The target is a peptidyl-prolyl cis-trans isomerase from Gammaproteobacteria: MNPENVKTVQENSQVEISFKLSLLDGTLVEKTEEDEVFAFQIGDGQFLNNLDELLIGLEVGTTGKFTLMPEQAFGLPDPVNFQTMPKSDFPEDMPLEEGYVIGFNTPTGEEVPATIYDVKENEVVIDFNHPLSGQVVVFEAKIESILS

The starting binder is a nanobody (VHH), numbered sequentially along its chain: EVQLVESGGGLVEAGGSLRLSCVASGLPIEYYNLAWFRQVPGQEREFVSHIAFLADRTYYADSVKGRFTISRDNAKNAMYLQMNELKPDDTAVYYCAALPITKTGRYDPDEYAFWGQGTQVTVSS

Predicted starting complex, target first:
């Protein structure tokens, strides 16, 4: 049986989708608004490559829900990149709120991204991994049109 | 300290162009949703443009669509707003702002965690 009479998403297809990207706990990362579409070309490098691949083969009007383990999403965190530090090591005006990504000054004078992972009474756990590493990601998408 | 600093504002005749810059320190903009808002004294802050963490998706208020272009340069920790075909109605203080990646209220200034001090744009007729 050859389904080529039904247009499907292919590598390099120009598509319009509606989508929702969230974490397993329901935390919303990004979504299209009602009546909004997101237009892009499959494989153009603007959307996460793993998400692009999930859309290949879908027909217009198809809604997919994909649960991606961290290895398929933003990667696994390396435990050596967590560091517990006293709150006194941080400037008083630094917002130490869980989930915020701050510029952390290394001893060599370099500023590197770091996520506030856990805020305790006198200590803060800092995570130097990608801010979304270790997260299970839920991607829901509907193919609204295939333009080319 | 976390600091967002706008620049590039000024006085320009209608039909002219300006490019606004927002340079961040203490905050790696690469991991934030970013936006421009503007405010006329006595009015609420008005959404202008937004560039998302995910895939650099861009959003524009209807009043600026086609005339303004938002962009960012993660290597310079900076965001930009190219403003073309300026109109007197574009006169306002322009603010850059950062929205944590766990928030999606891109049009709601109350959802934004970090703000610049603003730069004045004045468009004369």
């Amino acid at each position: 049986m050859n389904p080529e009479n039904v247009k499907t998403v292919q590598e390099n297809s120009q598509v319009e989708i509606s989508f929702k990207l969230s974490l397993l706990d329901g935390t919303l990362v990004e979504k299209t608004e009602e009546d909004e579409v997101f237009a892009f070309q499959i494989g153009d490098g603007q959307f996460l490559n793993n998400l692009d691949e999930l859309l290949i083969g879908l027909e217009v009007g198809t809604t997919g829900k994909f649960t991606l383990m961290p290895e398929q999403a933003f990667g696994l965190p390396d435990p050596v990149n967590f560091q517990t530090m006293p709150k006194s090591d941080f400037p008083e005006d630094m917002p130490l709120e869980e989930g915020y990504v701050i510029g952390f000054n290394t001893p060599t004078g370099e500023e590197v991204p770091a996520t506030i992972y856990d805020v305790k009474e006198n200590e803060v756990v800092i995570d130097f991994n990608h801010p979304l590493s270790g997260q299970v990601v839920v991607f829901e998408a509907k193919i609204e049109s295939i333009l080319s | 300290e976390v600091q967002l600093v706008e620049s590039g504002g000024g006085l320009v005749e209608a039909g002219g162009s300006l490019r606004l810059s927002c340079v961040a320190s203490g905050l790696p903009i690469e991991y934030y949703n970013l936006a421009w808002f503007r405010q006329v004294p006595g009015q609420e802050r008005e959404f202008v443009s937004h560039i998302a963490f995910l895939a650099d998706r861009t959003y524009y208020a209807d009043s600026v669509k086609g005339r303004f272009t938002i962009s960012r340069d993660n290597a310079k920790n900076a965001m930009y707003l190219q403003m073309n075909e300026l109109k007197p109605d574009d006169t306002a203080v322009y603010y850059c702002a950062a929205l944590p990646i766990t928030k999606t209220g891109r049009y709601d200034p109350d959802e934004y965690a970090f703000w610049g001090q603003g730069t004045q744009v004045t468009v004369s007729s």

The site combines hydrophobic patches with an acidic cluster, target E30, E33 and E36. The binder's CDR1 lies against target V101 to G103 and P113. CDR2 reaches target F19, F38 and F47 and the nearby glutamates, while CDR3 touches target L28, Y100 and L132 as well as the acidic cluster. All structures and binding effects described here are computed, and none has been measured.

The first variant makes the binder substitution Y107→R in CDR3 and is predicted to leave binding about the same. The tyrosine rests against target E33, whereas the arginine finds no lasting partner despite its complementary charge. A positive side chain near an acid does not guarantee a salt bridge. The starting design remains the current lead.

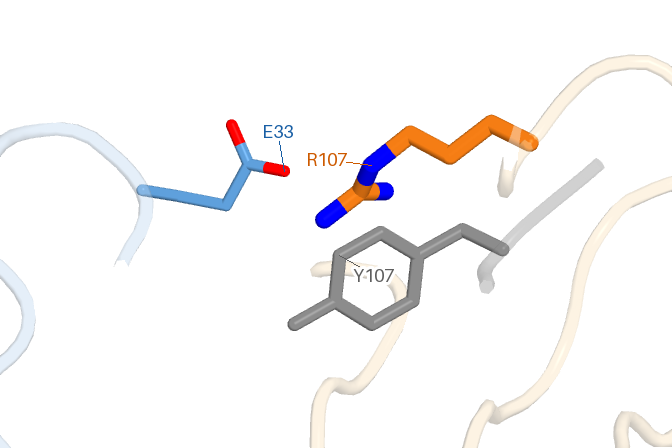
Binder Y107→R beside target E33, with the old side chain in gray, the new one in orange and the target in blue. Here and below, any dashes link polar atoms that lie close in one sampled model; some don't hold up in repeat predictions, and the text doesn't count them.

L27→F + Y32→R + Y107→D is predicted to impair binding severely. In the current lead, binder Y32 lies against target V101 and hydrogen-bonds to its backbone, binder L27 grazes target V101 and G103, and binder Y107 meets target E33. The variant cannot be placed reliably on the target, so its contacts are unknown. Losing the Y32 interactions is a plausible cause, but no substitution is isolated.

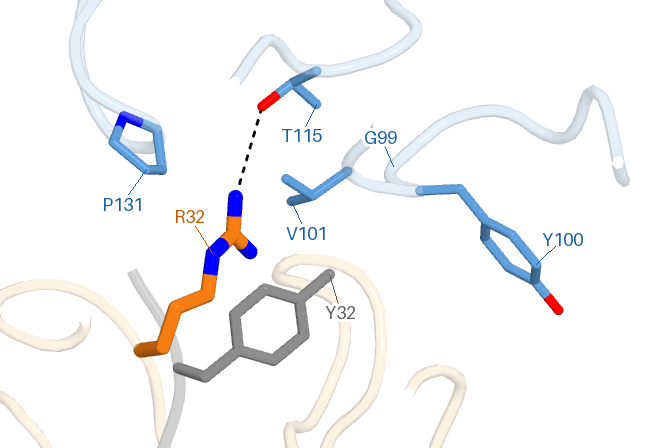
Binder Y32→R with target G99, Y100, V101, T115 and P131.

R57→K + Y59→H + Y107→N is predicted to improve binding. In CDR2, K57 keeps the arginine's contacts with target F19, T32 and F38 and its salt bridge to E36, and also lies against E30. Lysine suits such a mixed surface, with a hydrocarbon stem for the rings and a charged tip for the acids. Binder position 59 trades a hydrogen bond to target E30 and contact with E36 for contact with E33, which binder N107 no longer touches. Elsewhere, binder F53 gains target F74 and binder I101 gains target P131. The credit cannot be divided, and all three substitutions enter the current lead.

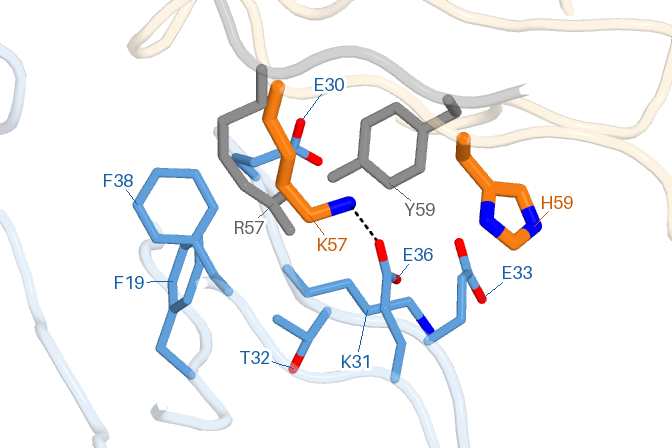
Binder R57→K + Y59→H among target F19, E30, T32, E33, E36 and F38.

With G26→S in CDR1, predicted binding is essentially unchanged. Both glycine and serine form a backbone-to-backbone hydrogen bond with target G103. That bond needs no side chain, which probably explains why a small one makes little difference. The current lead keeps its glycine.

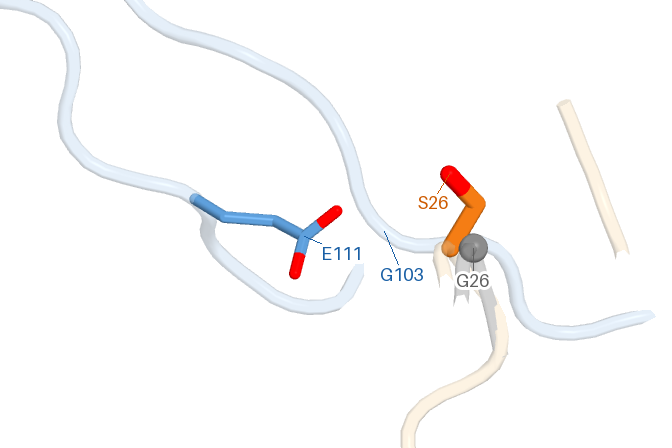
Binder G26→S near target G103 and E111.

Y32→E, also in CDR1, is predicted to impair binding. The glutamate only brushes target V101, giving up both the tyrosine's packing and its hydrogen bond to the backbone. A shorter, charged side chain appears to be a poor replacement for a ring that can cover a valine while its hydroxyl reaches the main chain. New contacts elsewhere do not make up the loss, and Y32 stays.

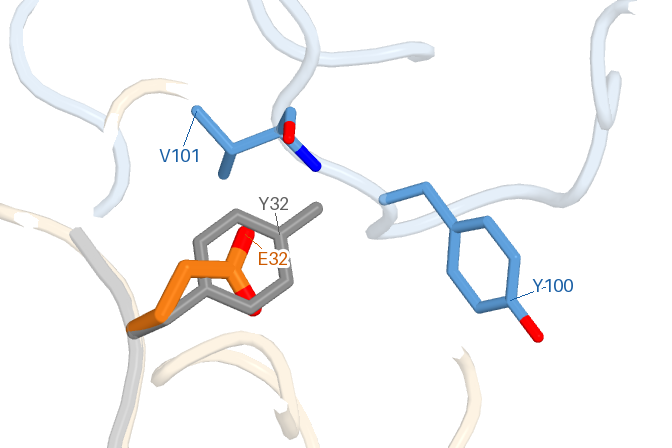
Binder Y32→E beside target Y100 and V101.

The CDR2 substitution H50→R is predicted to improve binding. Histidine scarcely reaches target E30, while the longer, positively charged arginine forms a salt bridge with target E33. Binder K103 also gains contact with target Y100. The likely benefit is that a nearly idle position now delivers a charge to the acidic cluster. R50 joins the current lead.

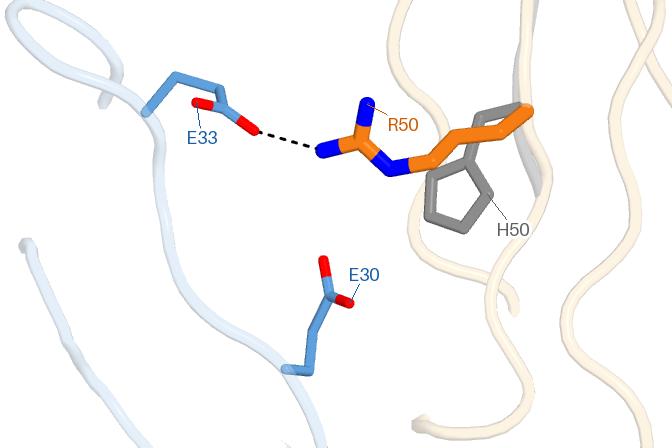
Binder H50→R with target E30 and E33.

I101→N + K103→A, both in CDR3, is predicted to impair binding greatly. In the current lead, binder I101 sits against target P131 and L132. Binder K103 forms a salt bridge with target E97, hydrogen-bonds to the backbone of E98 and leans on Y100. The variant yields no trustworthy bound structure. Asparagine makes a hydrophobic contact polar, and alanine removes both charge and reach, so either could be responsible. Neither is kept.

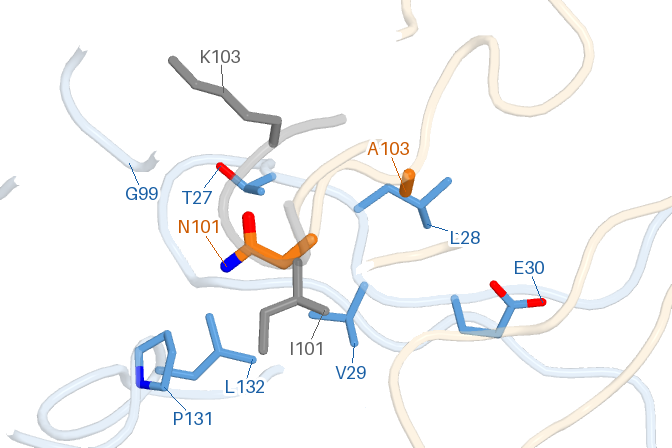
Binder I101→N + K103→A, with the variant laid onto the earlier design's pose, near target T27 to E30, G99, P131 and L132.

Another CDR3 pair, R106→N + F114→E, is predicted to impair binding sharply. Binder R106 forms salt bridges with target E30 and E33, lies along L28 and K31, and hydrogen-bonds to the K31 backbone, although it also brings its charge near that lysine's. Asparagine holds none of these contacts. Binder F114 covers target P95 and Y100, whereas glutamate only skims Y100. Two separate parts of the interface change together, so the cost cannot be assigned to either, and the current lead stands.

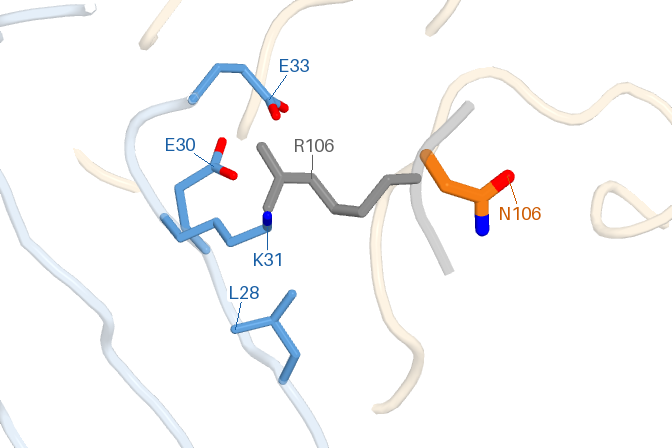
Binder R106→N with target L28, E30, K31 and E33.

Y32→L + R106→H is predicted to impair binding by a wide margin. Leucine has no hydroxyl for the hydrogen bond to target V101 and hardly touches that residue, suggesting that hydrophobicity alone cannot replace the tyrosine. Histidine loses the arginine's salt bridges and makes only glancing contact with target L28, V29 and E30. Binder Y31 also slips off target V101. The outcome fits the earlier cost of replacing Y32, but leaves the share of position 106 open. The pair is set aside.

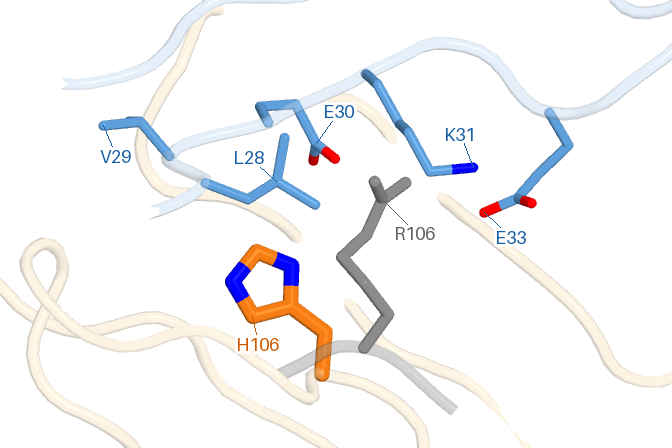
Binder R106→H beside target L28 to K31 and E33.

In CDR1, N33→Y is predicted to impair binding strongly. The asparagine barely meets target V29, and the tyrosine adds a hydrogen bond to its backbone. However, binder T104 and R106 lose their hydrogen bonds to the backbones of target L28 and K31, with R106 switching to L28, and binder L54 leaves target F19. The bulky ring seems to gain its contact by disturbing others. N33 is retained.

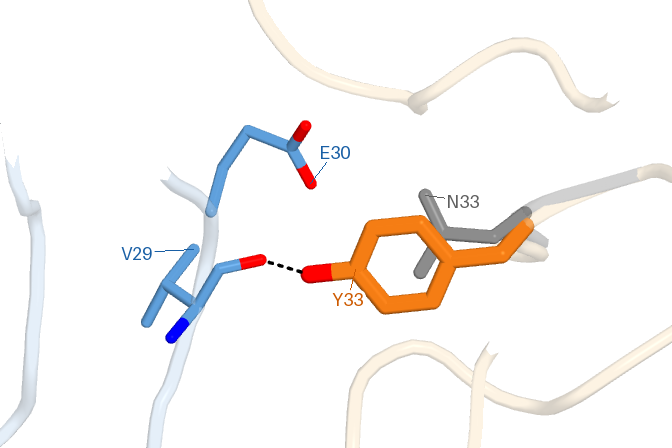
Binder N33→Y near target V29 and E30.

L54→Y + T58→K, in CDR2, is predicted to impair binding severely. The leucine nestles against target F19, E30 and F47. The tyrosine keeps F47 but otherwise moves to target L21, L48 and F74, adding a hydrogen bond to the L48 backbone. Binder position 58 only grazes target E36 either way. Meanwhile, binder K57 loses a salt bridge to target E30, and binder R106 its hydrogen bond to target K31. The larger residue at 54 may displace the loop, though an effect of K58 cannot be excluded. Both are dropped.

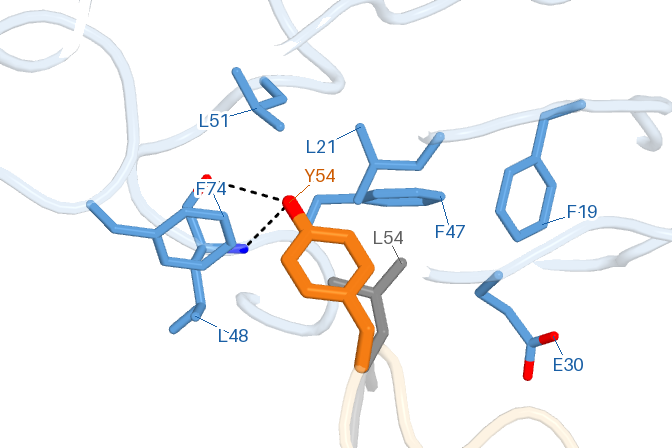
Binder L54→Y among target F19, L21, E30, F47, L48 and F74.

The variant L27→A + T58→Y + I101→V is predicted to impair binding heavily. Binder L27 and T58 make only marginal target contacts in the current lead, while I101 rests on target P131 and L132. No dependable arrangement of the complex emerges, so new contacts cannot explain the result. Valine may be too short for that patch, or the other substitutions may alter loop shape. The current lead is unchanged.

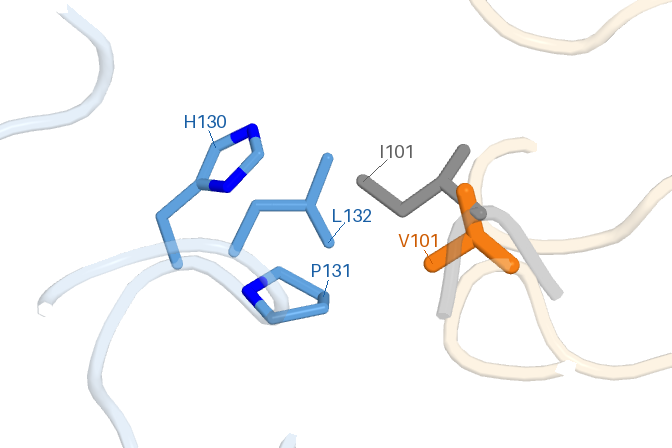
Binder I101→V with target H130, P131 and L132.

H59→N + R106→D is predicted to improve binding. Binder N59 exchanges the histidine's contact with target E33 for a hydrogen bond to E36. Binder D106 gives up the arginine's salt bridges, packing and hydrogen bond, and puts a negative charge near target E33, while binder R50 moves its salt bridge from target E33 to E30. These contacts do not fully explain the gain. The new hydrogen bond may help, as may removing a positive charge beside target K31. Arginine at 106 is dispensable in this setting, which suggests that the partner substitutions mattered in the earlier R106 variants. Both substitutions pass into the current lead.

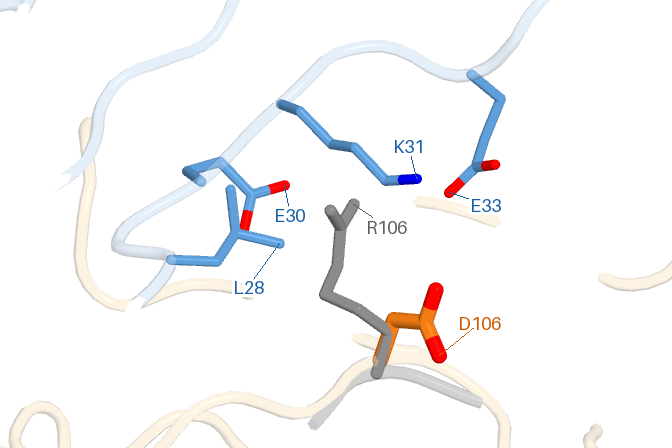
Binder R106→D with target L28, E30, K31 and E33.

T102→F, in CDR3, is predicted to impair binding greatly. The threonine fits against target G99 and P131 and hydrogen-bonds to the G99 backbone. Phenylalanine instead lies against target L23, T27, V29 and L132. Binder F53 also loses target F74, and binder R50 swings back to target E33. A small polar residue may anchor this loop in a way that extra hydrophobic surface cannot replace. T102 stays.

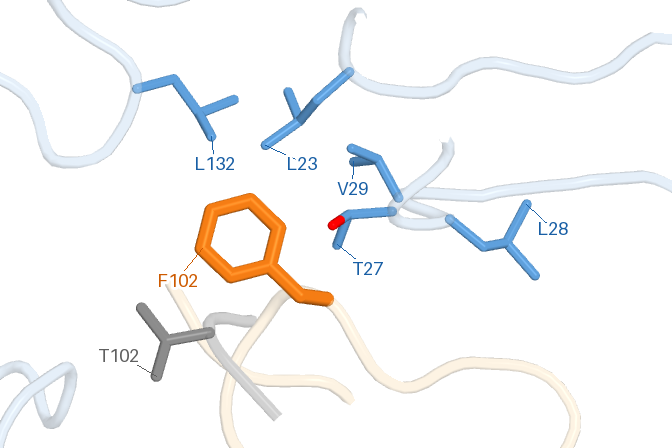
Binder T102→F, with the old binder laid onto the new pose, near target L23, T27, L28, V29 and L132.

Y31→F + N59→G + F114→I is predicted to impair binding strongly. Binder F31 preserves the tyrosine's contacts with target V101, P113, H130 and P131. Glycine at 59 loses the hydrogen bond to target E36 and may loosen the backbone, and isoleucine at 114 keeps target Y100 but loses P95. The visible losses point toward positions 59 and 114, although none of the three is tested alone. The variant is not carried forward.

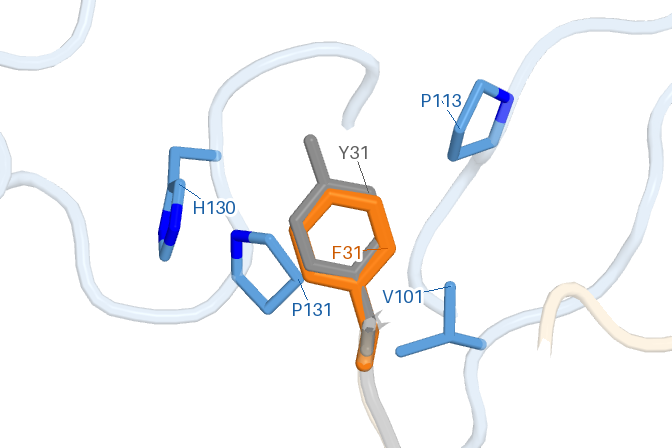
Binder Y31→F against target V101, P113, H130 and P131.

The best design overall carries H50→R + R57→K + Y59→N + R106→D + Y107→N relative to the start. Together these are predicted to improve binding greatly, and the interface is modelled with confidence.

Its sequence is: EVQLVESGGGLVEAGGSLRLSCVASGLPIEYYNLAWFRQVPGQEREFVSRIAFLADKTNYADSVKGRFTISRDNAKNAMYLQMNELKPDDTAVYYCAALPITKTGDNDPDEYAFWGQGTQVTVSS

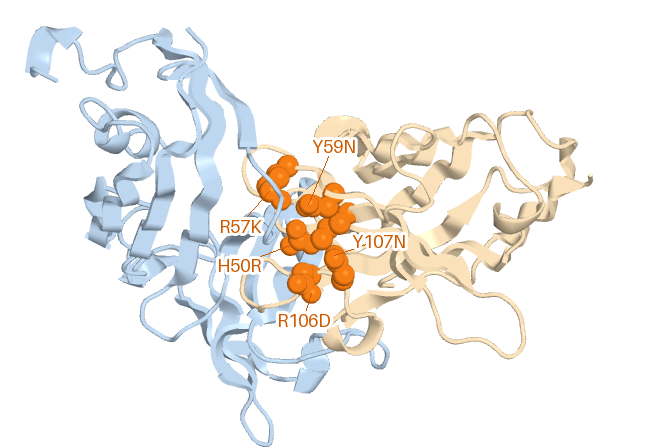
The whole final complex, with the target in pale blue, the binder in pale orange and the side chains that differ from the start as orange spheres.

For this target, the predictions favor a binder that places its charges precisely and preserves the close fit around them. At the acidic cluster, they favor long positive side chains at binder positions 50 and 57, between them reaching target E30 and E36, and a small hydrogen-bonding residue at 59. Positive charge is not rewarded everywhere: arginine adds nothing evident at binder 107, and the best design has aspartate at 106.

Along target E97 to G103, the favored binder hydrogen-bonds to the backbone through G26, Y32, T102 and K103. Single substitutions support tyrosine at 32 and compact, polar threonine at 102 most directly. Hydrophobic contact comes from binder P28 and Y31 around target V101 and P113, binder L54 at target F19 and F47, binder I101 at target P131 and L132, and binder F114 at target P95 and Y100, though the case for these rests on modelled contacts and combined substitutions. The predictions argue against shrinking these hydrophobic residues or making them polar, and against bulky aromatics at binder 33, 102 and probably 54, where new contacts come at the expense of existing ones.